# Reviewing a nanobody design against an antibiotic biosynthesis monooxygenase

The target is an antibiotic biosynthesis monooxygenase, or possibly one domain of it, and the binder is a nanobody (VHH).

Target sequence: MIARVWRGWTEPADADEYEAFVTETVFPDAKHEIADLESFEVLRRDAGGEVEFVTIARFASWDGVEAFAGEDHETAHVPDRAEELLARYEETVAHYEVRS

Starting nanobody: EVQLVESGGGVVQPGGSLRLSCAASGFTFGEYEMSWVRQAPGKGPEWVSSISWDGGSTLYADSVKGRFTISRDNSKNTLYLQMNSLRPEDTALYYCAKENTFKPGFHYSSQGTLVTVSS

Predicted starting complex, target first:
Amino acid sequence: MIARVWRGWTEPADADEYEAFVTETVFPDAKHEIADLESFEVLRRDAGGEVEFVTIARFASWDGVEAFAGEDHETAHVPDRAEELLARYEETVAHYEVRS
Amino acid sequence: EVQLVESGGGVVQPGGSLRLSCAASGFTFGEYEMSWVRQAPGKGPEWVSSISWDGGSTLYADSVKGRFTISRDNSKNTLYLQMNSLRPEDTALYYCAKENTFKPGFHYSSQGTLVTVSS
Repeated sequence: MIARVWRGWTEPADADEYEAFVTETVFPDAKHEIADLESFEVLRRDAGGEVEFVTIARFASWDGVEAFAGEDHETAHVPDRAEELLARYEETVAHYEVRS
Repeated sequence: EVQLVESGGGVVQPGGSLRLSCAASGFTFGEYEMSWVRQAPGKGPEWVSSISWDGGSTLYADSVKGRFTISRDNSKNTLYLQMNSLRPEDTALYYCAKENTFKPGFHYSSQGTLVTVSS
């Protein structure tokens, strides 16, 4: 099991719209299309004038990660609508092997 | 499954007009950027135009500016390309494309619609 972890930040005024976009559109569409995407979580906290989001996507295999993010899966790519809503985000994505 | 089906291609004379349509299904159409891409015989793909998820922003290749208009109707899950003042250089197979969510590039239709501009 592979965990893909990524962080982005919004202005407070954009946080609810970004959360809805990610939780109601982006991950449900991806989960429907990619069998190896087993689960996703979206975490949110206030971070000193910005709202921080952490996304945790779990894949059964590296094939699932590659189907989701392509061969260059360590480089972050965001859809146009997310780019409009995010104030900033991590340029790279961390992947972890799940041990428990 | 993402499905994109183009229509409206055909044979026209230089200076003519065509309107292309792309019917979309299998994803939340109104939430994604869409594009038109064309491929002339024996050449690589060429980006033509893009439109934002809500239709509020449009971009065009220099070769088509002022002649082509991209639009979308999110209530009908349909993307359009109005092509005016067509030239022989516009002859190509035209594809609609959905932005990929987490990787670069676009998801293209498998079929496309052929536009032939000849006298």

The site spans helices and loops of the target. V26, F68, A69 and P79 offer nonpolar surface, alongside polar T25 and H77 and charged D29, D80 and R81. The nanobody meets it with all three binding loops: CDR1 (T28, E31, Y32), CDR2 (W53) and CDR3 (E99 to P104). Numbering runs sequentially along each chain, not by an antibody scheme.

All structures and outcomes here are computed predictions, untested by experiment. Each round alters the working design, the best nanobody so far.

## Round 1: K103E

Compared with the starting design, K103E produces far looser predicted binding. K103 in CDR3 lies against target A69 and G70, and with glutamate no reliable complex emerges. The loss of lysine's reach or its positive charge may be responsible.

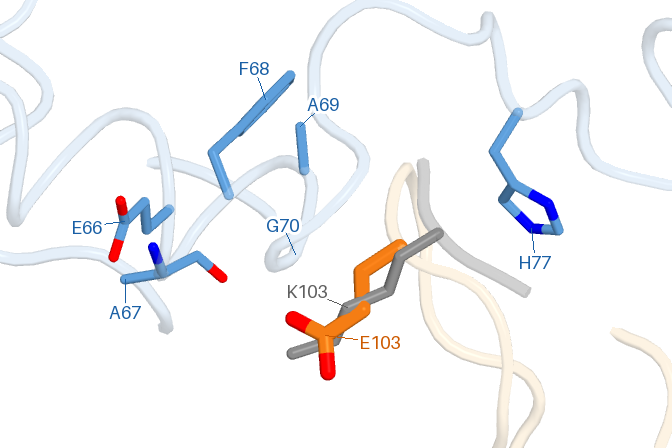
K103E near target A69, G70 and H77, with the old side chain gray, the new one orange and target residues blue. Throughout, dashed lines are the polar contacts of just the one model drawn; the text goes by what most predictions agree on, which may be fewer bonds.

## Round 2: T101F+F102P

If T101F+F102P goes ahead, the working design is expected to remain much the better binder. T101 touches target P79, while F102 covers target V26, F27 and F68. The variant cannot be placed confidently. Proline may distort CDR3, though neither substitution is isolated.

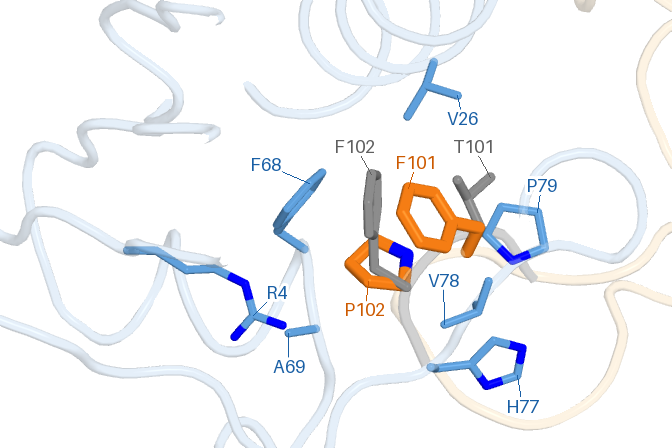
T101F+F102P beside target V26, F68 and P79.

## Round 3: W53K+K103S

W53K+K103S appears severely detrimental to predicted binding. W53 rests on target R81 and hydrogen-bonds to target E84. The pair removes that broad ring and shortens the side chain facing target A69 and G70, leaving no dependable binding mode.

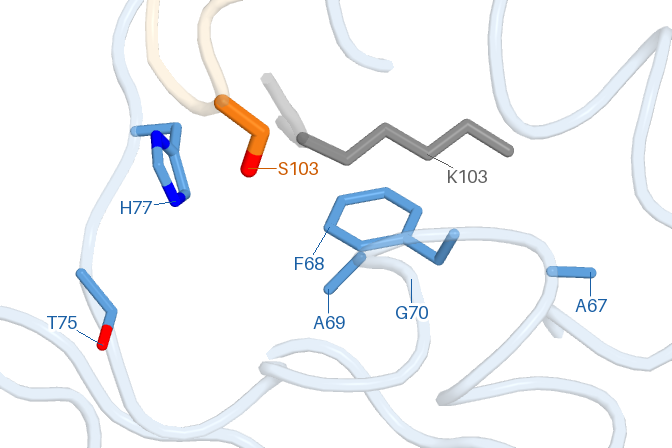
K103S, laid onto the working design's pose, near target A69 and G70.

## Round 4: F102P+K103F

F102P+K103F produces far looser modelled binding than the working design. It replaces both the ring against target F68 and the lysine against target A69, and the nanobody's placement becomes uncertain. Proline's rigid backbone is again a plausible but unproven cause.

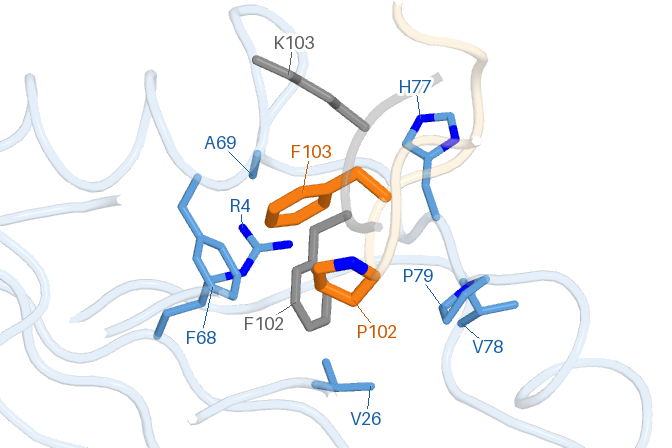
F102P+K103F, overlaid on the working design's pose, by target V26, F68 and A69.

## Round 5: E31M+F102T

With E31M+F102T, the working design is predicted to be roughly matched. M31 in CDR1 gives up the salt bridge to target R81 but packs against target F21 as well as T25. T102 loses target V26 and F27, stays against target F68 and hydrogen-bonds to its backbone. Binder T101 slips off target P79. Gains and losses seem to cancel, and the pair is not kept.

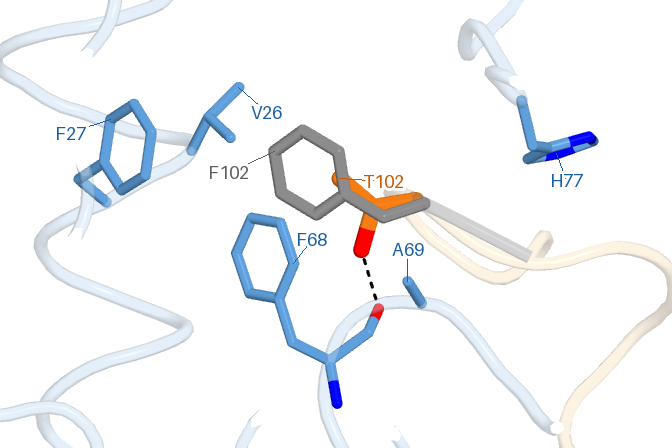
F102T among target V26, F27 and F68.

## Round 6: G26M+F102L

G26M+F102L appears strongly detrimental to computed binding. G26, at the start of CDR1, only grazes target E33, whereas F102 sits in the nonpolar patch. No trustworthy complex results, so lost glycine flexibility and lost aromatic packing both remain possible explanations.

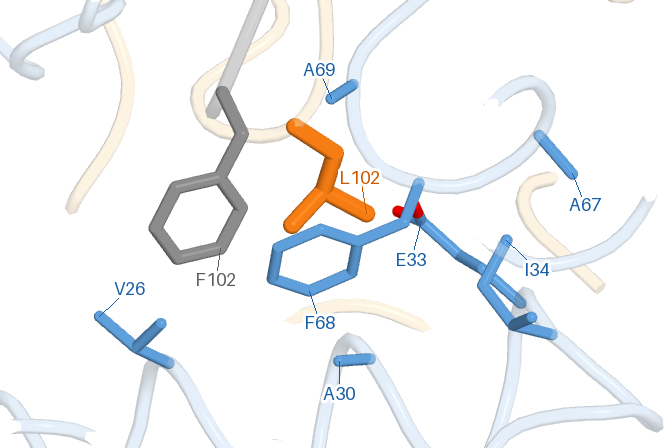
F102L near target V26, F68 and A69.

## Round 7: W53R

W53R produces much weaker predicted binding than the working design, with no settled pose. Arginine could in principle pair with target E84, but it removes the ring lying on target R81 and may repel that residue.

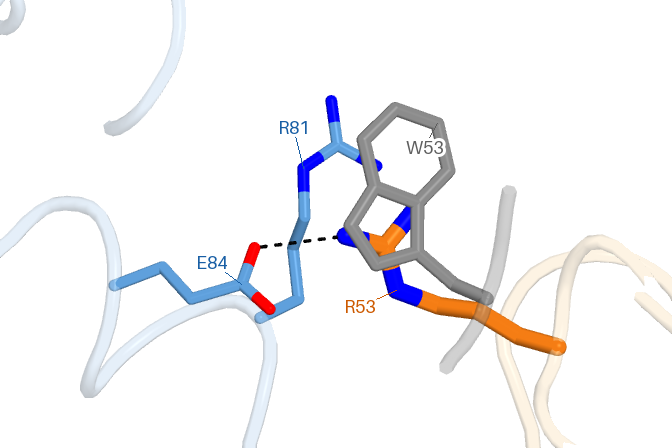
W53R beside target R81 and E84.

## Round 8: H107K

If H107K goes ahead, the working design is expected to stay the better binder. H107, late in CDR3, has no steady target contact, yet the variant cannot be placed reliably. The contacts do not explain this.

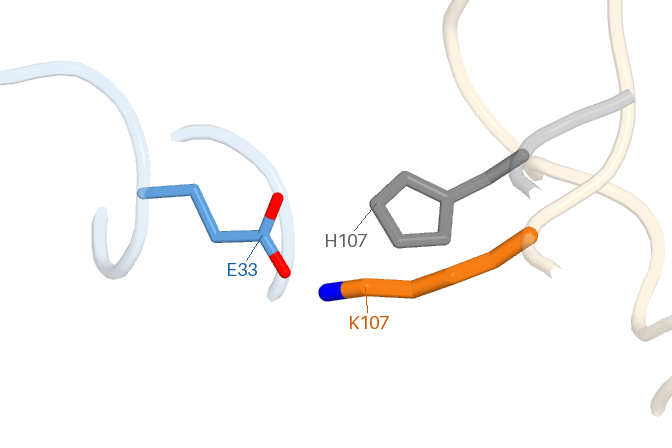
H107K near target E33.

## Round 9: G26T

G26T appears inconsequential for predicted binding. A glancing contact moves from target E33 to target H32, and the backbone of binder N100 gains a hydrogen bond to target H77. Glycine thus seems dispensable at this edge position, but the starting design stands.

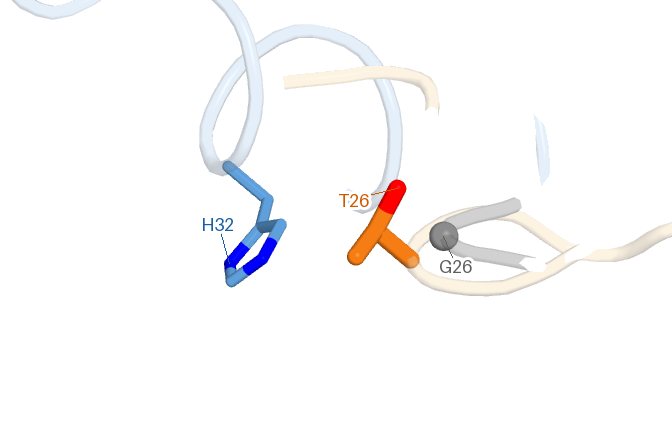
G26T next to target H32.

## Round 10: F102T+H107K

F102T+H107K produces modelled binding about equivalent to the working design's. T102 again trades wider packing for a hydrogen bond to the target F68 backbone, and binder T101 again loses target P79. K107 finds no steady partner. Neither substitution is retained.

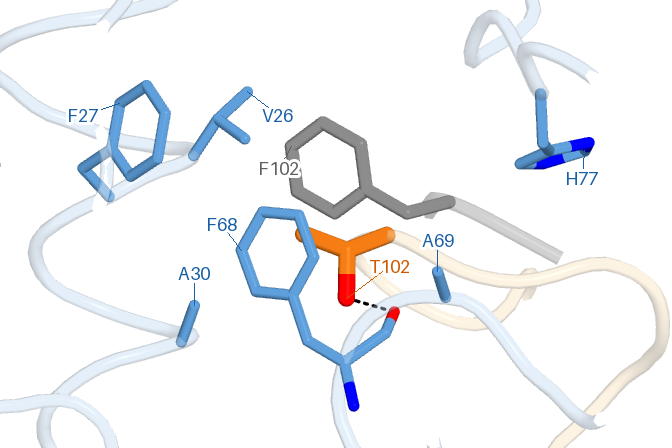
F102T with target V26, F27, F68 and H77.

## Round 11: E31D+T101F

With E31D+T101F, the working design is predicted to be outperformed. Where threonine reaches only target P79, F101 also spans target F21, T25 and V26, plausibly filling a nonpolar hollow. D31 keeps the salt bridge to target R81, adding contact with target F21 and a hydrogen bond to target T25.

Nearby, binder Y32 shifts its packing from target T25 to D29, and binder F102 from target F27 to P79. The substitutions share the credit, and both carry forward.

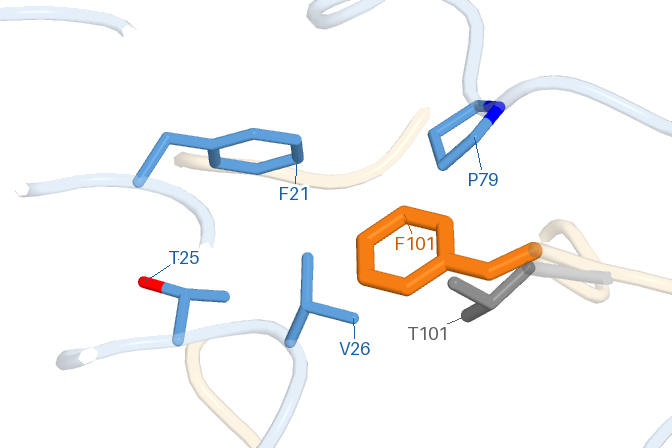
T101F among target F21, T25, V26 and P79.

## Round 12: Y32R+K98N

Y32R+K98N appears highly detrimental to modelled binding. Y32 lies against target D29 and hydrogen-bonds to it, while K98 only brushes target E33. The variant has no convincing pose. Losing tyrosine's fit seems the likelier cause, although K98 could help support CDR3.

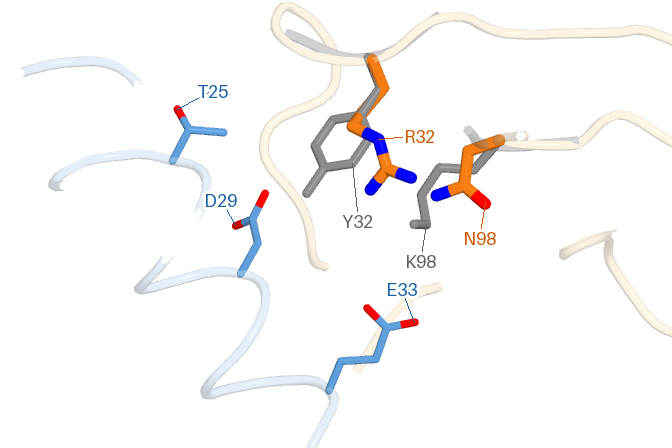
Y32R+K98N, superimposed on the working design's pose, near target T25, D29 and E33.

## Round 13: F101L

F101L produces looser predicted binding than the working design. Leucine holds target V26 and P79 but loses F21 and T25. Binder N100 and K103 gain backbone hydrogen bonds to target H77, while binder F102 leaves target P79 and binder P104 leaves target H77. The ring's reach apparently matters beyond hydrophobicity alone.

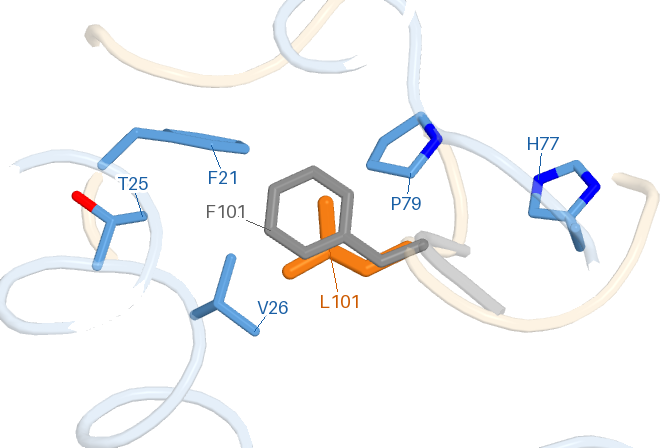
F101L facing target F21, T25, V26 and P79.

## Round 14: W53R+P104R

If W53R+P104R goes ahead, the working design is expected to remain far stronger. The pair replaces the tryptophan on target R81 and the proline on target H77, and no credible complex forms. W53R is already damaging alone in round 7, so P104R's share is unknown.

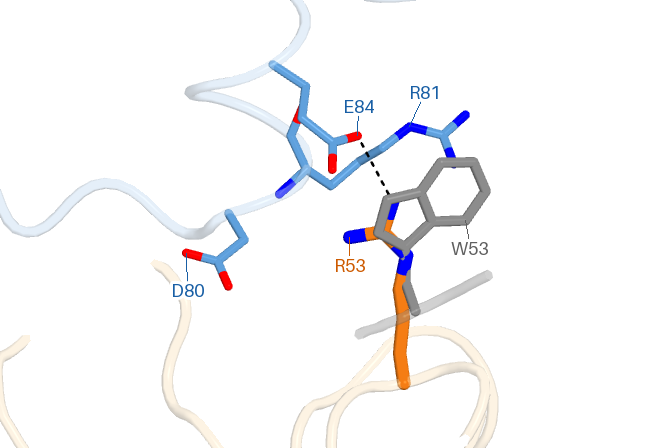
W53R near target D80, R81 and E84.

## Round 15: F102T

F102T appears beneficial to predicted binding and joins the working design. Threonine gives up target V26 and P79 but stays on target F68 and hydrogen-bonds to its backbone. Binder K103 now touches F68 too, and the binder's N100 and K103 backbones bond to target H77.

Binder T28 loses its packing on target T25, binder D31 its contact with target F21, and binder W53 its bond to target E84. Unlike in rounds 5 and 10, F101 is present, and it may cover the nonpolar surface that threonine vacates.

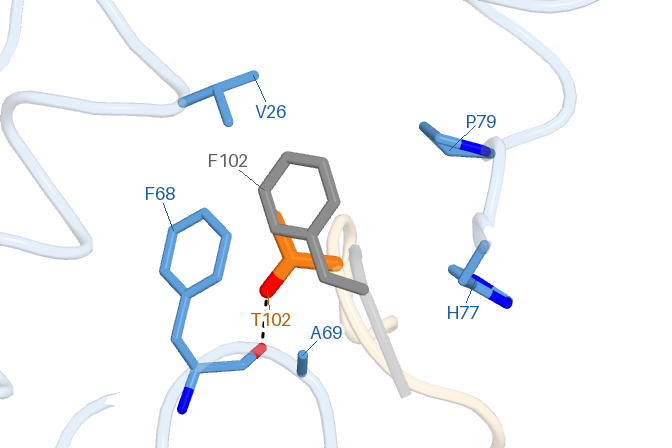
F102T beside target V26, F68, H77 and P79.

## Round 16: T28I+T102W

T28I+T102W produces far looser computed binding than the working design. I28 exchanges hydrogen bonds to target D29 for packing on target T25. W102 covers target V26 and F68 but forfeits the backbone bond. Binder Y32 loses packing on target D29, though binder D31 and W53 regain target F21 and E84, respectively. Added bulk seems a poor replacement for the threonines' hydrogen bonds.

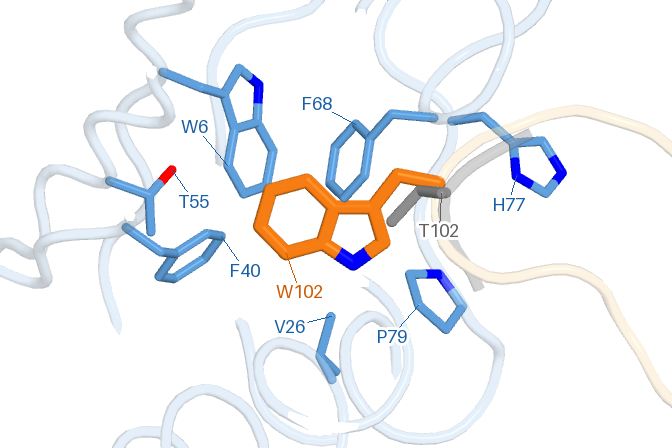
T102W among target V26, F68, H77 and P79.

## Round 17: D31M+H107K

With D31M+H107K, the working design is expected to be surpassed. M31 trades aspartate's polar bonds for packing across target F21, T25 and R81, which suits a long, flexible, nonpolar chain. K107 forms a salt bridge with target E33, where histidine has no steady contact. Binder N100 loses its bond to target H77. Both substitutions are kept, with their separate contributions unresolved.

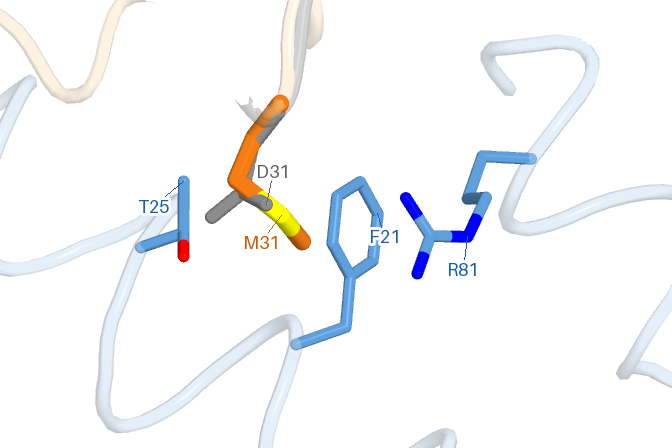
D31M against target F21, T25 and R81.

## Round 18: F27W

F27W appears detrimental to modelled binding. Either ring at this CDR1 position only skims target D29, so the contacts offer no explanation.

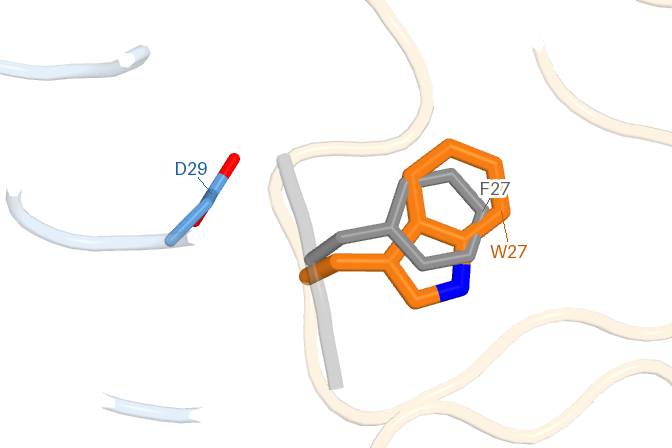
F27W near target D29.

## Round 19: E99D+K103D

E99D+K103D produces far looser predicted binding than the working design, with no reliable placement. E99 is marginal to target P79 and D80. K103, however, lies along target F68, A69 and G70 and hydrogen-bonds to the target A67 backbone. Aspartate's short side chain cannot donate that bond, making K103D the likelier cause.

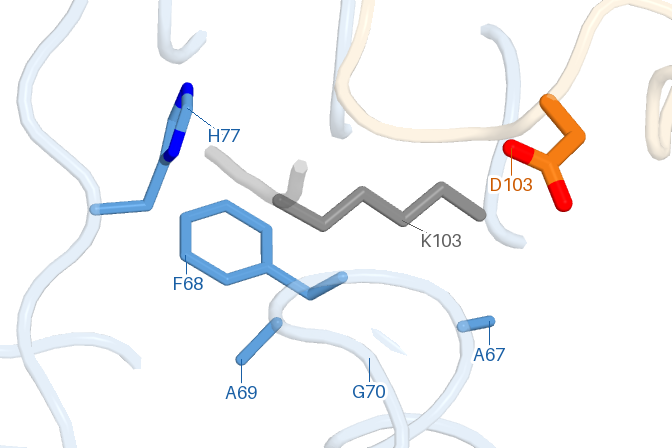
K103D, laid onto the working design's pose, by target A67, F68, A69 and G70.

## The resulting design: E31M+T101F+F102T+H107K

The best design overall comes from round 17. It is predicted to bind far better than the start, with a confidently modelled interface.

Final nanobody: EVQLVESGGGVVQPGGSLRLSCAASGFTFGMYEMSWVRQAPGKGPEWVSSISWDGGSTLYADSVKGRFTISRDNSKNTLYLQMNSLRPEDTALYYCAKENFTKPGFKYSSQGTLVTVSS

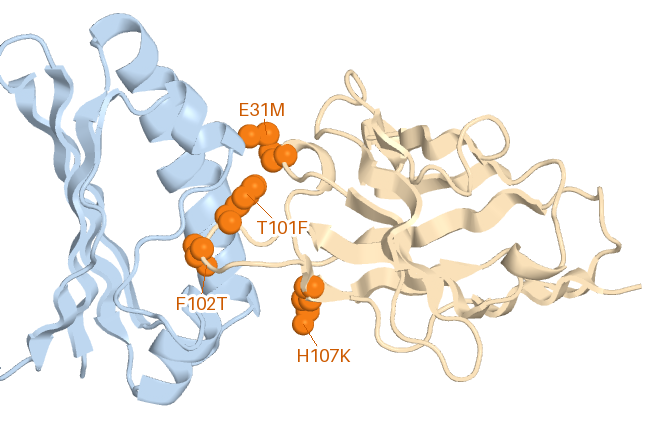
The final complex, with the target pale blue, the binder pale orange and the E31M+T101F+F102T+H107K side chains as orange spheres.

## What this target wants from a binder

In CDR3, the predictions favor an aromatic ring at 101 over target F21, V26 and P79. With that ring present, they prefer a small hydrogen-bonding threonine at 102 for the target F68 backbone, followed by a long lysine at 103 along target A67 to G70.

Around this core, they favor keeping binder T28 and Y32 as hydrogen-bond partners for target D29, and binder W53 as a flat surface against target R81. Methionine at 31, reaching target F21, and lysine at 107, reaching target E33, are supported as a pair.

The predictions argue against an acid at binder position 103, arginine at 53, leucine in place of F101 and tryptophan at 27. Proline, leucine and tryptophan at 102 also fare badly, though only ever tested alongside another substitution.